# Reading the interface between a nanobody and YabP

The starting design is a 125-residue nanobody aimed at the sporulation protein YabP, from a Bacillota bacterium. Nothing here is measured: every structure and outcome is a computed prediction.

Target: MLDDRKRVSTPFQHKLTITEREAVVVDGVNNVESFDDQEVILETTSGMLILHGREFHIKQLNLDQGNLIIEGYVMGLEYAEEMGKKARGFLERLFK

Starting nanobody: QVQLVESGGGSVQAGGSLRLSCAASGSISSILLVGWFRQAPGKEREGVAALEPLLGKTYYANSVKGRFTVSLDNAKNTVYLQMNSLKPEDTALYYCAASSELDIKRLKPSLYNYWGQGTQVTVSA

This is the structural model for those sequences.
């Protein structure tokens, strides 16, 4: 997507499916806030979702449908209600 | 399907500048990575620069850092490569490429699904 405007009108329910800790399908995705091979941060219709792991690879992202497919080894996940200076400080403390 | 059309290639003296353009059309909402690659005669195609449209992050080969800048114009669905301080070794066929996938190896040609036809850049001493 070359247009980085936020998609706001998706009616999709948030759902997270993790298969064998190696494949992650996420529905209800409004935006990808951050991505690298060990951490993915997503804005979802149910809050900010943080995925932790190794060798993350985005196989597909469709923001019009709110769908994301990630491959990689999943080590953990948590939800945070906002993403700002406080939320990033919280995430940094979790990784120490 | 995504179509990529490069333009802006040409001949320039060493030390000069060129700006390449890559216009994208088609199913571009799925594109997570856009890159510039180059291939000189007798050499392997190599990554030059890449940009993540969603996050705005940019990546550069060591050989072009500080001289080349990749940027995006969302309104025109066009990615640019500004090439400054050009050297004869920058002479190559330059390709725009795009990927619907993303991983850590942003400059690896095998990550990219879609390719343009290439535009020639020739830098004379």
């Amino acid at each position: 997507m070359l247009d980085d405007r936020k998609r706001v009108s998706t009616p999709f329910q948030h759902k997270l499916t993790i298969t064998e800790r190696e494949a992650v399908v996420v529905d209800g995705v409004n935006n990808v806030e951050s991505f690298d091979d060990q951490e993915v941060i997503l804005e979802t219709t149910s809050g900010m979702l943080i995925l932790h792991g190794r060798e993350f690879h985005i196989k597909q992202l469709n923001l019009d449908q709110g769908n994301l497919i990630i491959e990689g080894y999943v080590m953990g996940l948590e939800y945070a209600e906002e993403m700002g200076k406080k939320a990033r400080g919280f995430l940094e403390r979790l990784f120490k | 399907q995504v179509q990529l059309v490069e333009s802006g290639g040409g001949s320039v003296q060493a030390g000069g500048s060129l700006r390449l353009s890559c216009a994208a059309s088609g199913s571009i909402s799925s594109i997570l990575l856009v890159g510039w690659f180059r291939q000189a005669p007798g050499k392997e195609r190599e990554g030059v620069a890449a940009l993540e449209p969603l996050l705005g992050k940019t990546y550069y080969a060591n050989s072009v850092k500080g001289r080349f800048t990749v940027s995006l114009d969302n309104a025109k669905n066009t990615v640019y490569l500004q090439m400054n301080s050009l050297k004869p070794e920058d002479t190559a066929l330059y390709y725009c490429a795009a990927s619907s996938e993303l991983d850590i190896k942003r400059l690896k040609p095998s990550l990219y699904n879609y390719w343009g036809q290439g535009t020639q850049v020739t830098v004379s001493a």

Numbering runs sequentially along each chain, without an antibody scheme.

The nanobody sits against YabP's strands. In CDR3, L102 nestles against target F35 and I58 and forms a backbone-to-backbone hydrogen bond with I58. Binder E101 makes a salt bridge with target K59, both E101 and D103 hydrogen-bond to target H57, and I104 rests on target D37. From CDR1, L32 meets target I58 and L61, while CDR2's L54 and L55 touch target V32 and S34, respectively.

Each step modifies the parent sequence, meaning the best design so far.

## Step 1: S100T and D103S

Problem: Do S100T and D103S make predicted binding better or worse?

Solution: Much better. Binder position 100 only grazes target I58, K59 and Q60, before and after. S103 stays against target H57 but gives up aspartate's hydrogen bond. A neutral side chain may be cheaper to shield from water, though the gain could come from either change. Both enter the parent sequence.

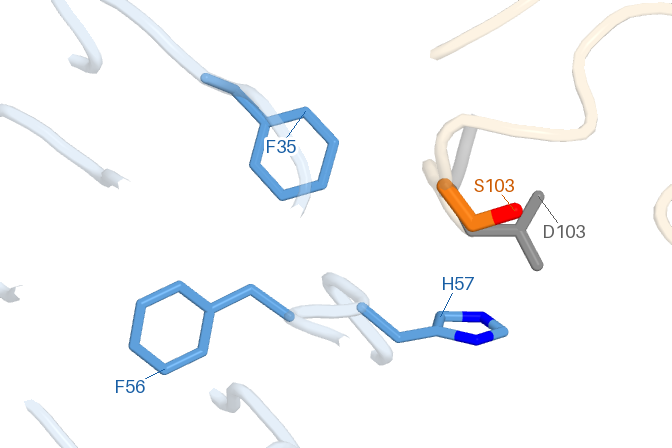
D103S beside target F35, F56 and H57, with the old side chain gray, the new one orange and target residues blue. In every panel, a dashed line is a polar contact in that particular model; the discussion ignores those that don't recur across predictions.

## Step 2: S103D and N113D

Problem: Do S103D and N113D reduce predicted affinity?

Solution: Yes, it seems to decrease. Aspartate recovers the hydrogen bond to target H57, while binder position 113 has no lasting target contact either way. An extra hydrogen bond evidently does not guarantee a better design. The parent stays.

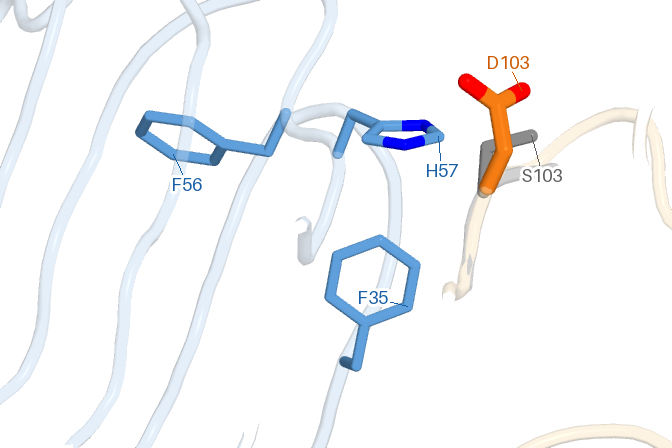
S103D with target F35, F56 and H57.

## Step 3: I28T and I104S

Problem: Does the variant with I28T and I104S at least match the parent sequence?

Solution: Yes, the prediction surpasses it. Position 28, in CDR1, makes no steady contact before or after. S104 rests on target D37 as isoleucine did, and a small polar group plausibly suits that charged neighbor better. Both changes carry forward, their contributions unseparated.

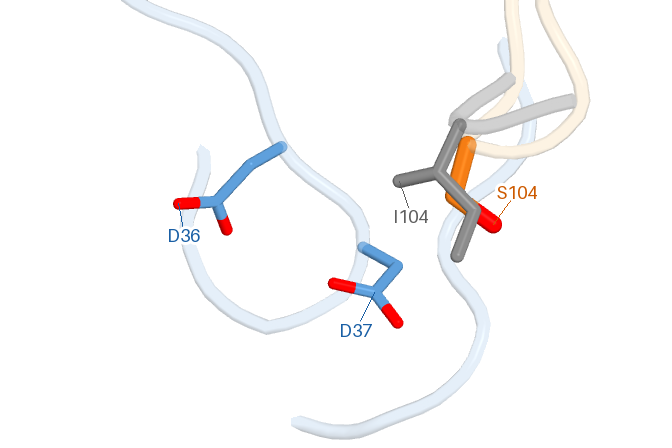
I104S with target D36 and D37.

## Step 4: L54F and S104D

Problem: Are L54F and S104D likely to hurt the interaction?

Solution: Yes, they are expected to hurt it badly, and the variant cannot be placed reliably. Phenylalanine may crowd the spot where binder L54 meets target V32, and D104 would bring a negative charge up to target D37. Neither is kept.

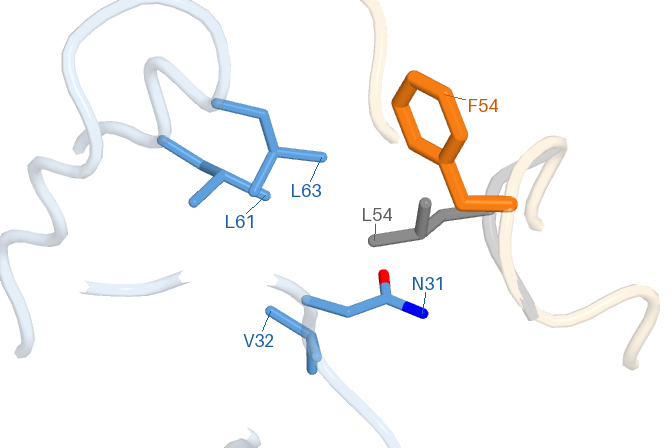
L54F laid onto the earlier pose, with target N31, V32, L61 and L63.

## Step 5: L102F and S104R

Problem: With L102F and S104R, is modelled binding better or worse?

Solution: Far worse, with no trustworthy binding position. Arginine might seem a natural partner for target D37, but it is much longer than serine, and an aromatic ring may not fit where binder L102 meets target F35 and I58. The parent stands.

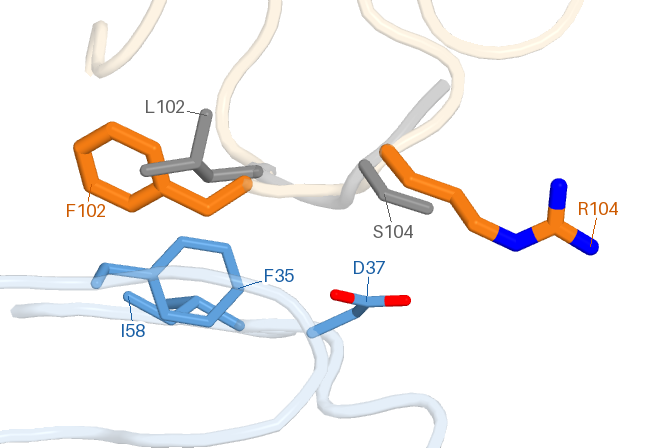
L102F and S104R laid onto the earlier pose, with target F35, D37 and I58.

## Step 6: L32W and L54K

Problem: Do L32W and L54K lower the computed affinity?

Solution: Yes, sharply. W32 leaves target I58 and lies against V32, L61 and L63. K54 trades target V32 for the N-terminal loop, with a salt bridge to D4 and hydrogen bonds involving L2 and R5. Binder L72 and N74 also reach that loop, but L55 loses target E33 and S34. The new contacts apparently cannot replace the old grip on the strands, and both changes are dropped.

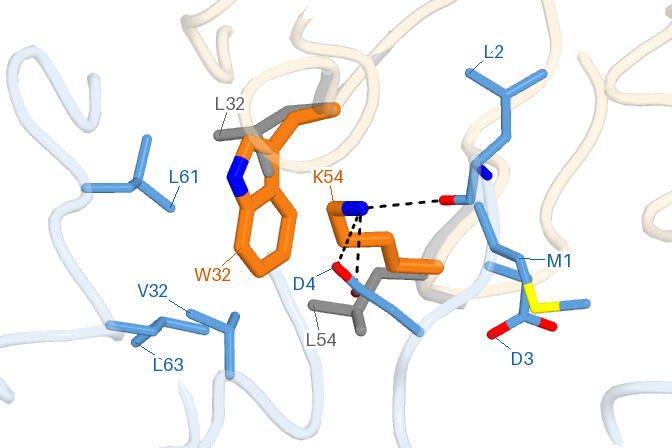
L32W and L54K, with the old binder laid onto the new pose, near target M1, L2, D3, D4, V32, L61 and L63.

## Step 7: S103G and S104G

Problem: Is the variant with S103G and S104G at least as good as its parent?

Solution: No, it falls short in the prediction. The glycines only skim target H57, and the contact with D37 disappears. CDR2 gains contacts with target F35 and L61 while losing E33. Adjacent glycines may also leave CDR3 too flexible. The serines stay.

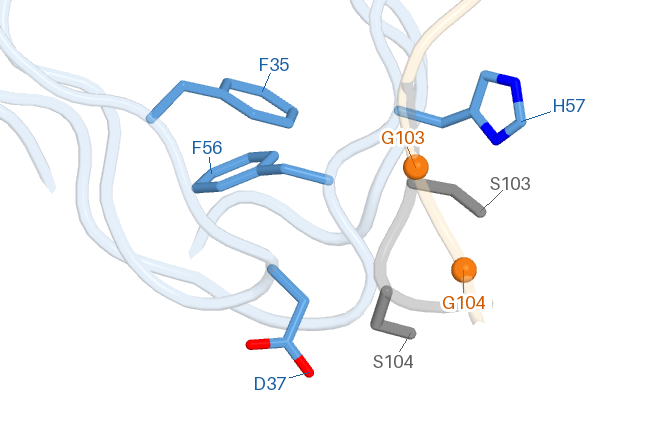
S103G and S104G with target F35, D37, F56 and H57.

## Step 8: L32G and S103N

Problem: Should we expect L32G and S103N to harm the interaction?

Solution: Yes, severely, and no dependable pose emerges. Glycine removes the hydrophobic side chain that covers target I58 and L61, a plausible cause, although the larger asparagine near target H57 may contribute. The parent is unchanged.

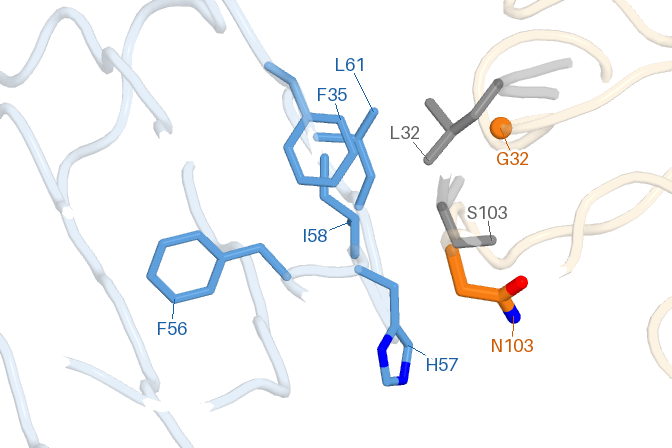
L32G and S103N with target F35, F56, H57, I58 and L61.

## Step 9: L102M and R106K

Problem: Do L102M and R106K leave predicted binding stronger or weaker?

Solution: Much weaker. M102 preserves leucine's contacts with target F35 and I58, including the backbone bond. K106, however, loses the hydrogen bond that the parent's R106 makes to the backbone of target F35. That suggests positive charge alone is insufficient, though methionine could also fit less snugly. Neither change survives.

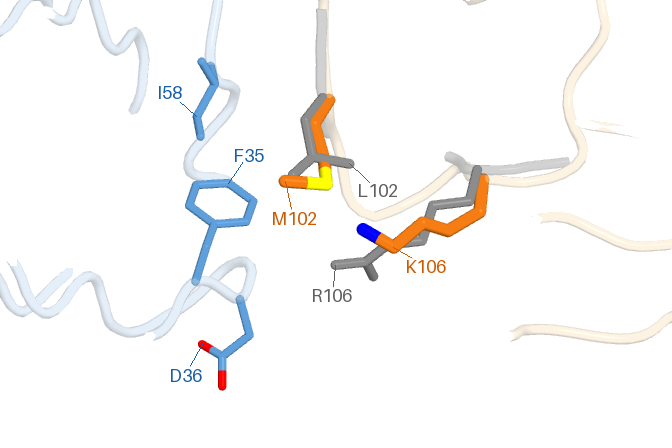
L102M and R106K with target F35, D36 and I58.

## Step 10: S103T and S104A

Problem: Do S103T and S104A reduce modelled affinity?

Solution: Yes, it appears to fall. T103 still touches target H57, A104 still touches target D37, and binder E101 gains contact with H57. These contacts do not explain the decline, and both serines remain.

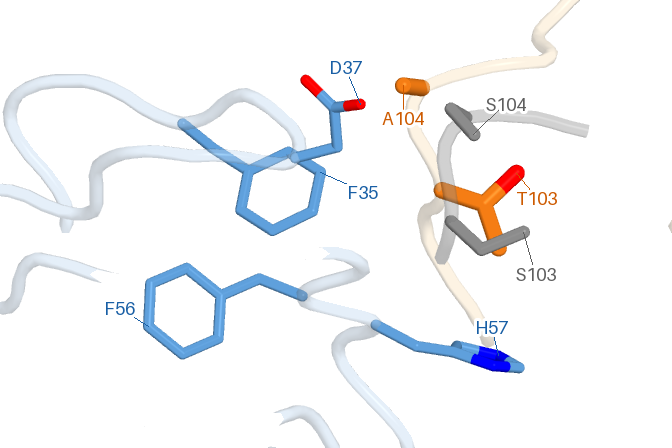
S103T and S104A with target F35, D37, F56 and H57.

## Step 11: L55I and K57Y

Problem: Can the variant with L55I and K57Y equal the parent sequence?

Solution: No, it is predicted to fall far short, and its placement is uncertain. In the parent's CDR2, L55 lies on target E33 and S34, and K57 brushes target F35. Altered branching or a bulky tyrosine could disturb that fit. The pair is discarded.

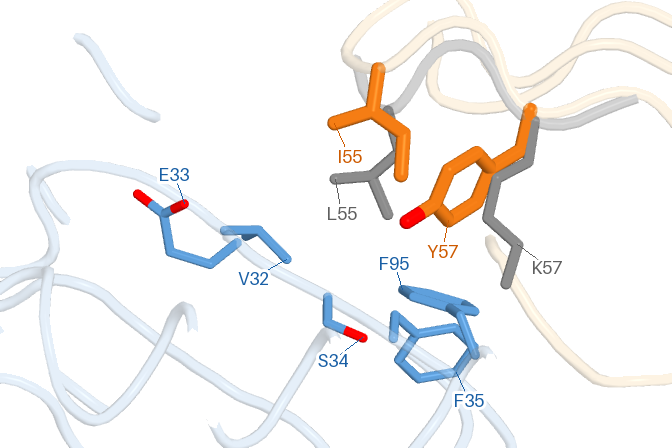
L55I and K57Y laid onto the earlier pose, with target V32, E33, S34, F35 and F95.

## Step 12: S30G and L55I

Problem: Are S30G and L55I likely to weaken the interaction?

Solution: No, they should help, according to the prediction. I55 keeps target E33 and S34 and adds V32 and F35, so its shape seems to suit this strand. G30 comes lightly against target D4 and L61, where serine had no steady contact. Binder L54 gains a backbone hydrogen bond to target R5, and framework L72 meets target L2.

Both changes join the parent sequence. K57Y now looks the likelier problem in step 11, although S30G prevents a clean comparison.

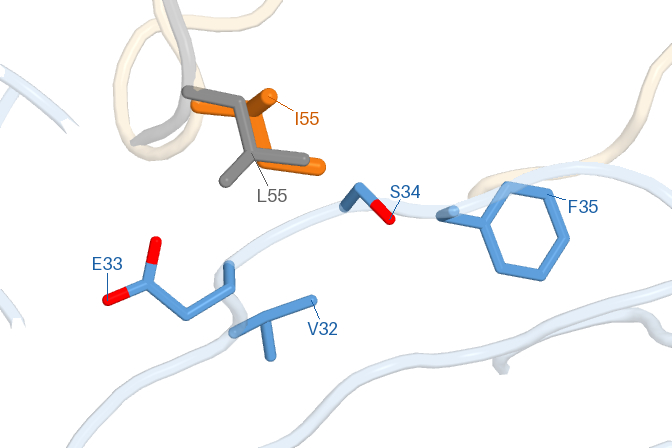
L55I, with the old binder laid onto the new pose, beside target V32, E33, S34 and F35.

## Step 13: I55F and R106P

Problem: Is binding computed to be better or worse with I55F and R106P?

Solution: Much worse. F55 loses target E33, and proline cannot donate arginine's hydrogen bond to target F35. The nanobody shifts, with its I31 and P53 leaving target L2 and its L54 losing the bond to R5. The parent is retained.

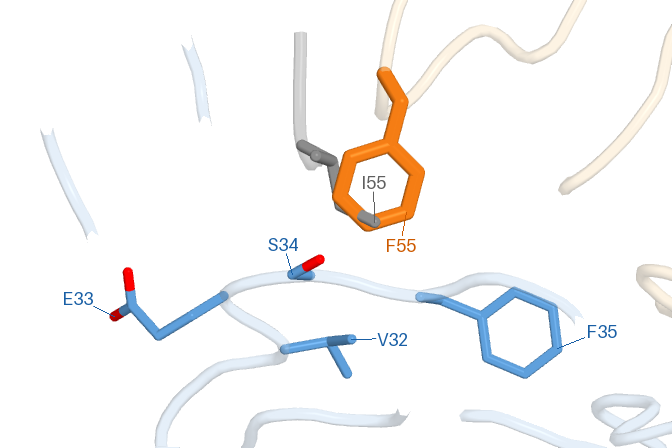
I55F with target V32, E33, S34 and F35.

## Step 14: L32I and S103N

Problem: Do L32I and S103N cost predicted affinity?

Solution: Yes, it seems to drop. I32 keeps target I58 and L61, and N103 adds a hydrogen bond to target H57. Yet binder I31 loses target L2, and L54 loses both V32 and its bond to R5. Small changes in shape may unsettle neighboring contacts. Neither is adopted.

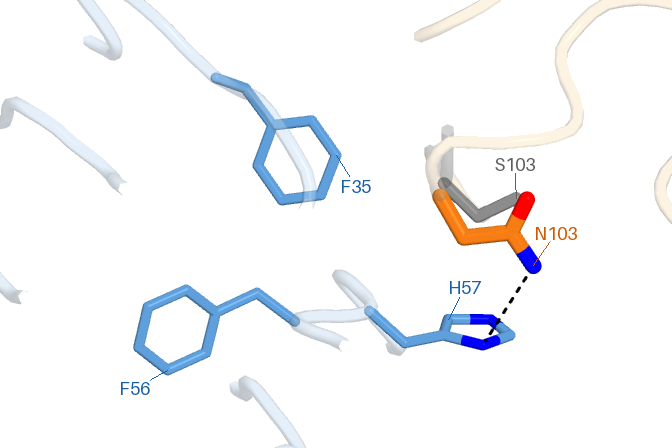
S103N with target F35, F56 and H57.

## Step 15: L102Y and S104N

Problem: Does the variant with L102Y and S104N hold up against its parent?

Solution: No, it is expected to bind far less well and has no reliable pose. As in step 5, an aromatic at binder 102 may overfill the space by target F35 and I58, but again a larger residue facing D37 comes with it. The parent stays.

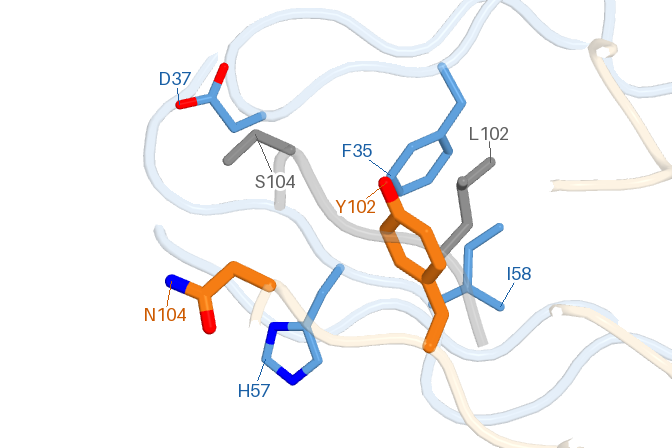
L102Y and S104N laid onto the earlier pose, with target F35, D37, H57 and I58.

## Step 16: S104T and R106Y

Problem: Would S104T and R106Y be expected to hurt the interaction?

Solution: Yes, they likely do. T104 maintains contact with target D37, but Y106 only brushes target F35, without arginine's hydrogen bond. Binder L54 also loses its packing against target R5. Both changes are set aside.

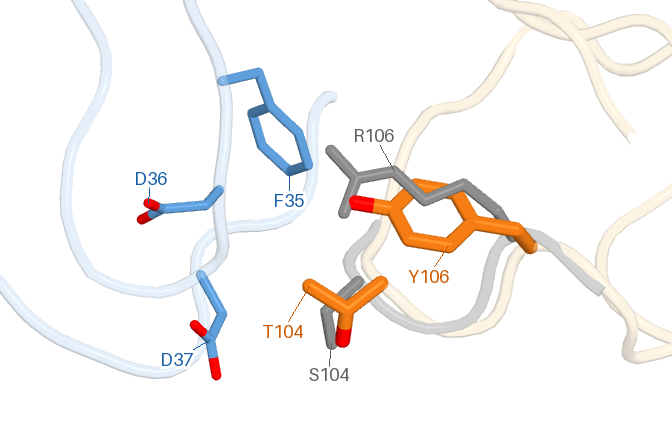
S104T and R106Y with target F35, D36 and D37.

## The resulting design

The best design comes from step 12 and carries I28T, S30G, L55I, S100T, D103S and I104S. It is predicted to bind far better than the start, with a confidently modelled interface.

Final nanobody: QVQLVESGGGSVQAGGSLRLSCAASGSTSGILLVGWFRQAPGKEREGVAALEPLIGKTYYANSVKGRFTVSLDNAKNTVYLQMNSLKPEDTALYYCAASTELSSKRLKPSLYNYWGQGTQVTVSA

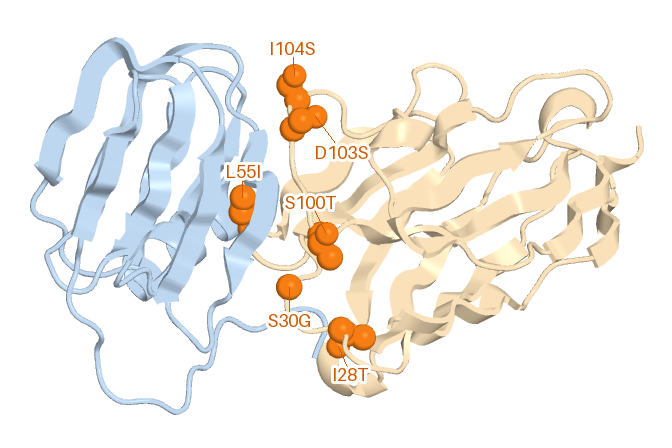
The final complex, with the target pale blue, the binder pale orange and side chains that differ from the start as orange spheres.

## What YabP wants from a binder

Because changes came in pairs, these preferences are inferences. The predictions favor medium-sized aliphatic side chains on the strands: binder L102 against target F35 and I58, L32 against I58 and L61, L54 against V32 and L63, and I55 along V32 to F35.

Around that core, they favor small, neutral serines at binder 103 and 104, facing target H57 and D37, and arginine at 106 to bond with the F35 backbone. Binder E101 pairs with target K59 and H57, though it is never varied. The target's N-terminal loop adds a further surface, with L2 cradled by binder A24, T28, I31, P53 and L72, and its backbone bonded by framework N74 and N77.

The predictions disfavor aromatics at the aliphatic positions, glycine at 32, 103 or 104, charge at 103 or 104, and replacing R106. They also caution against chasing a new hydrogen bond or salt bridge at the expense of the existing fit.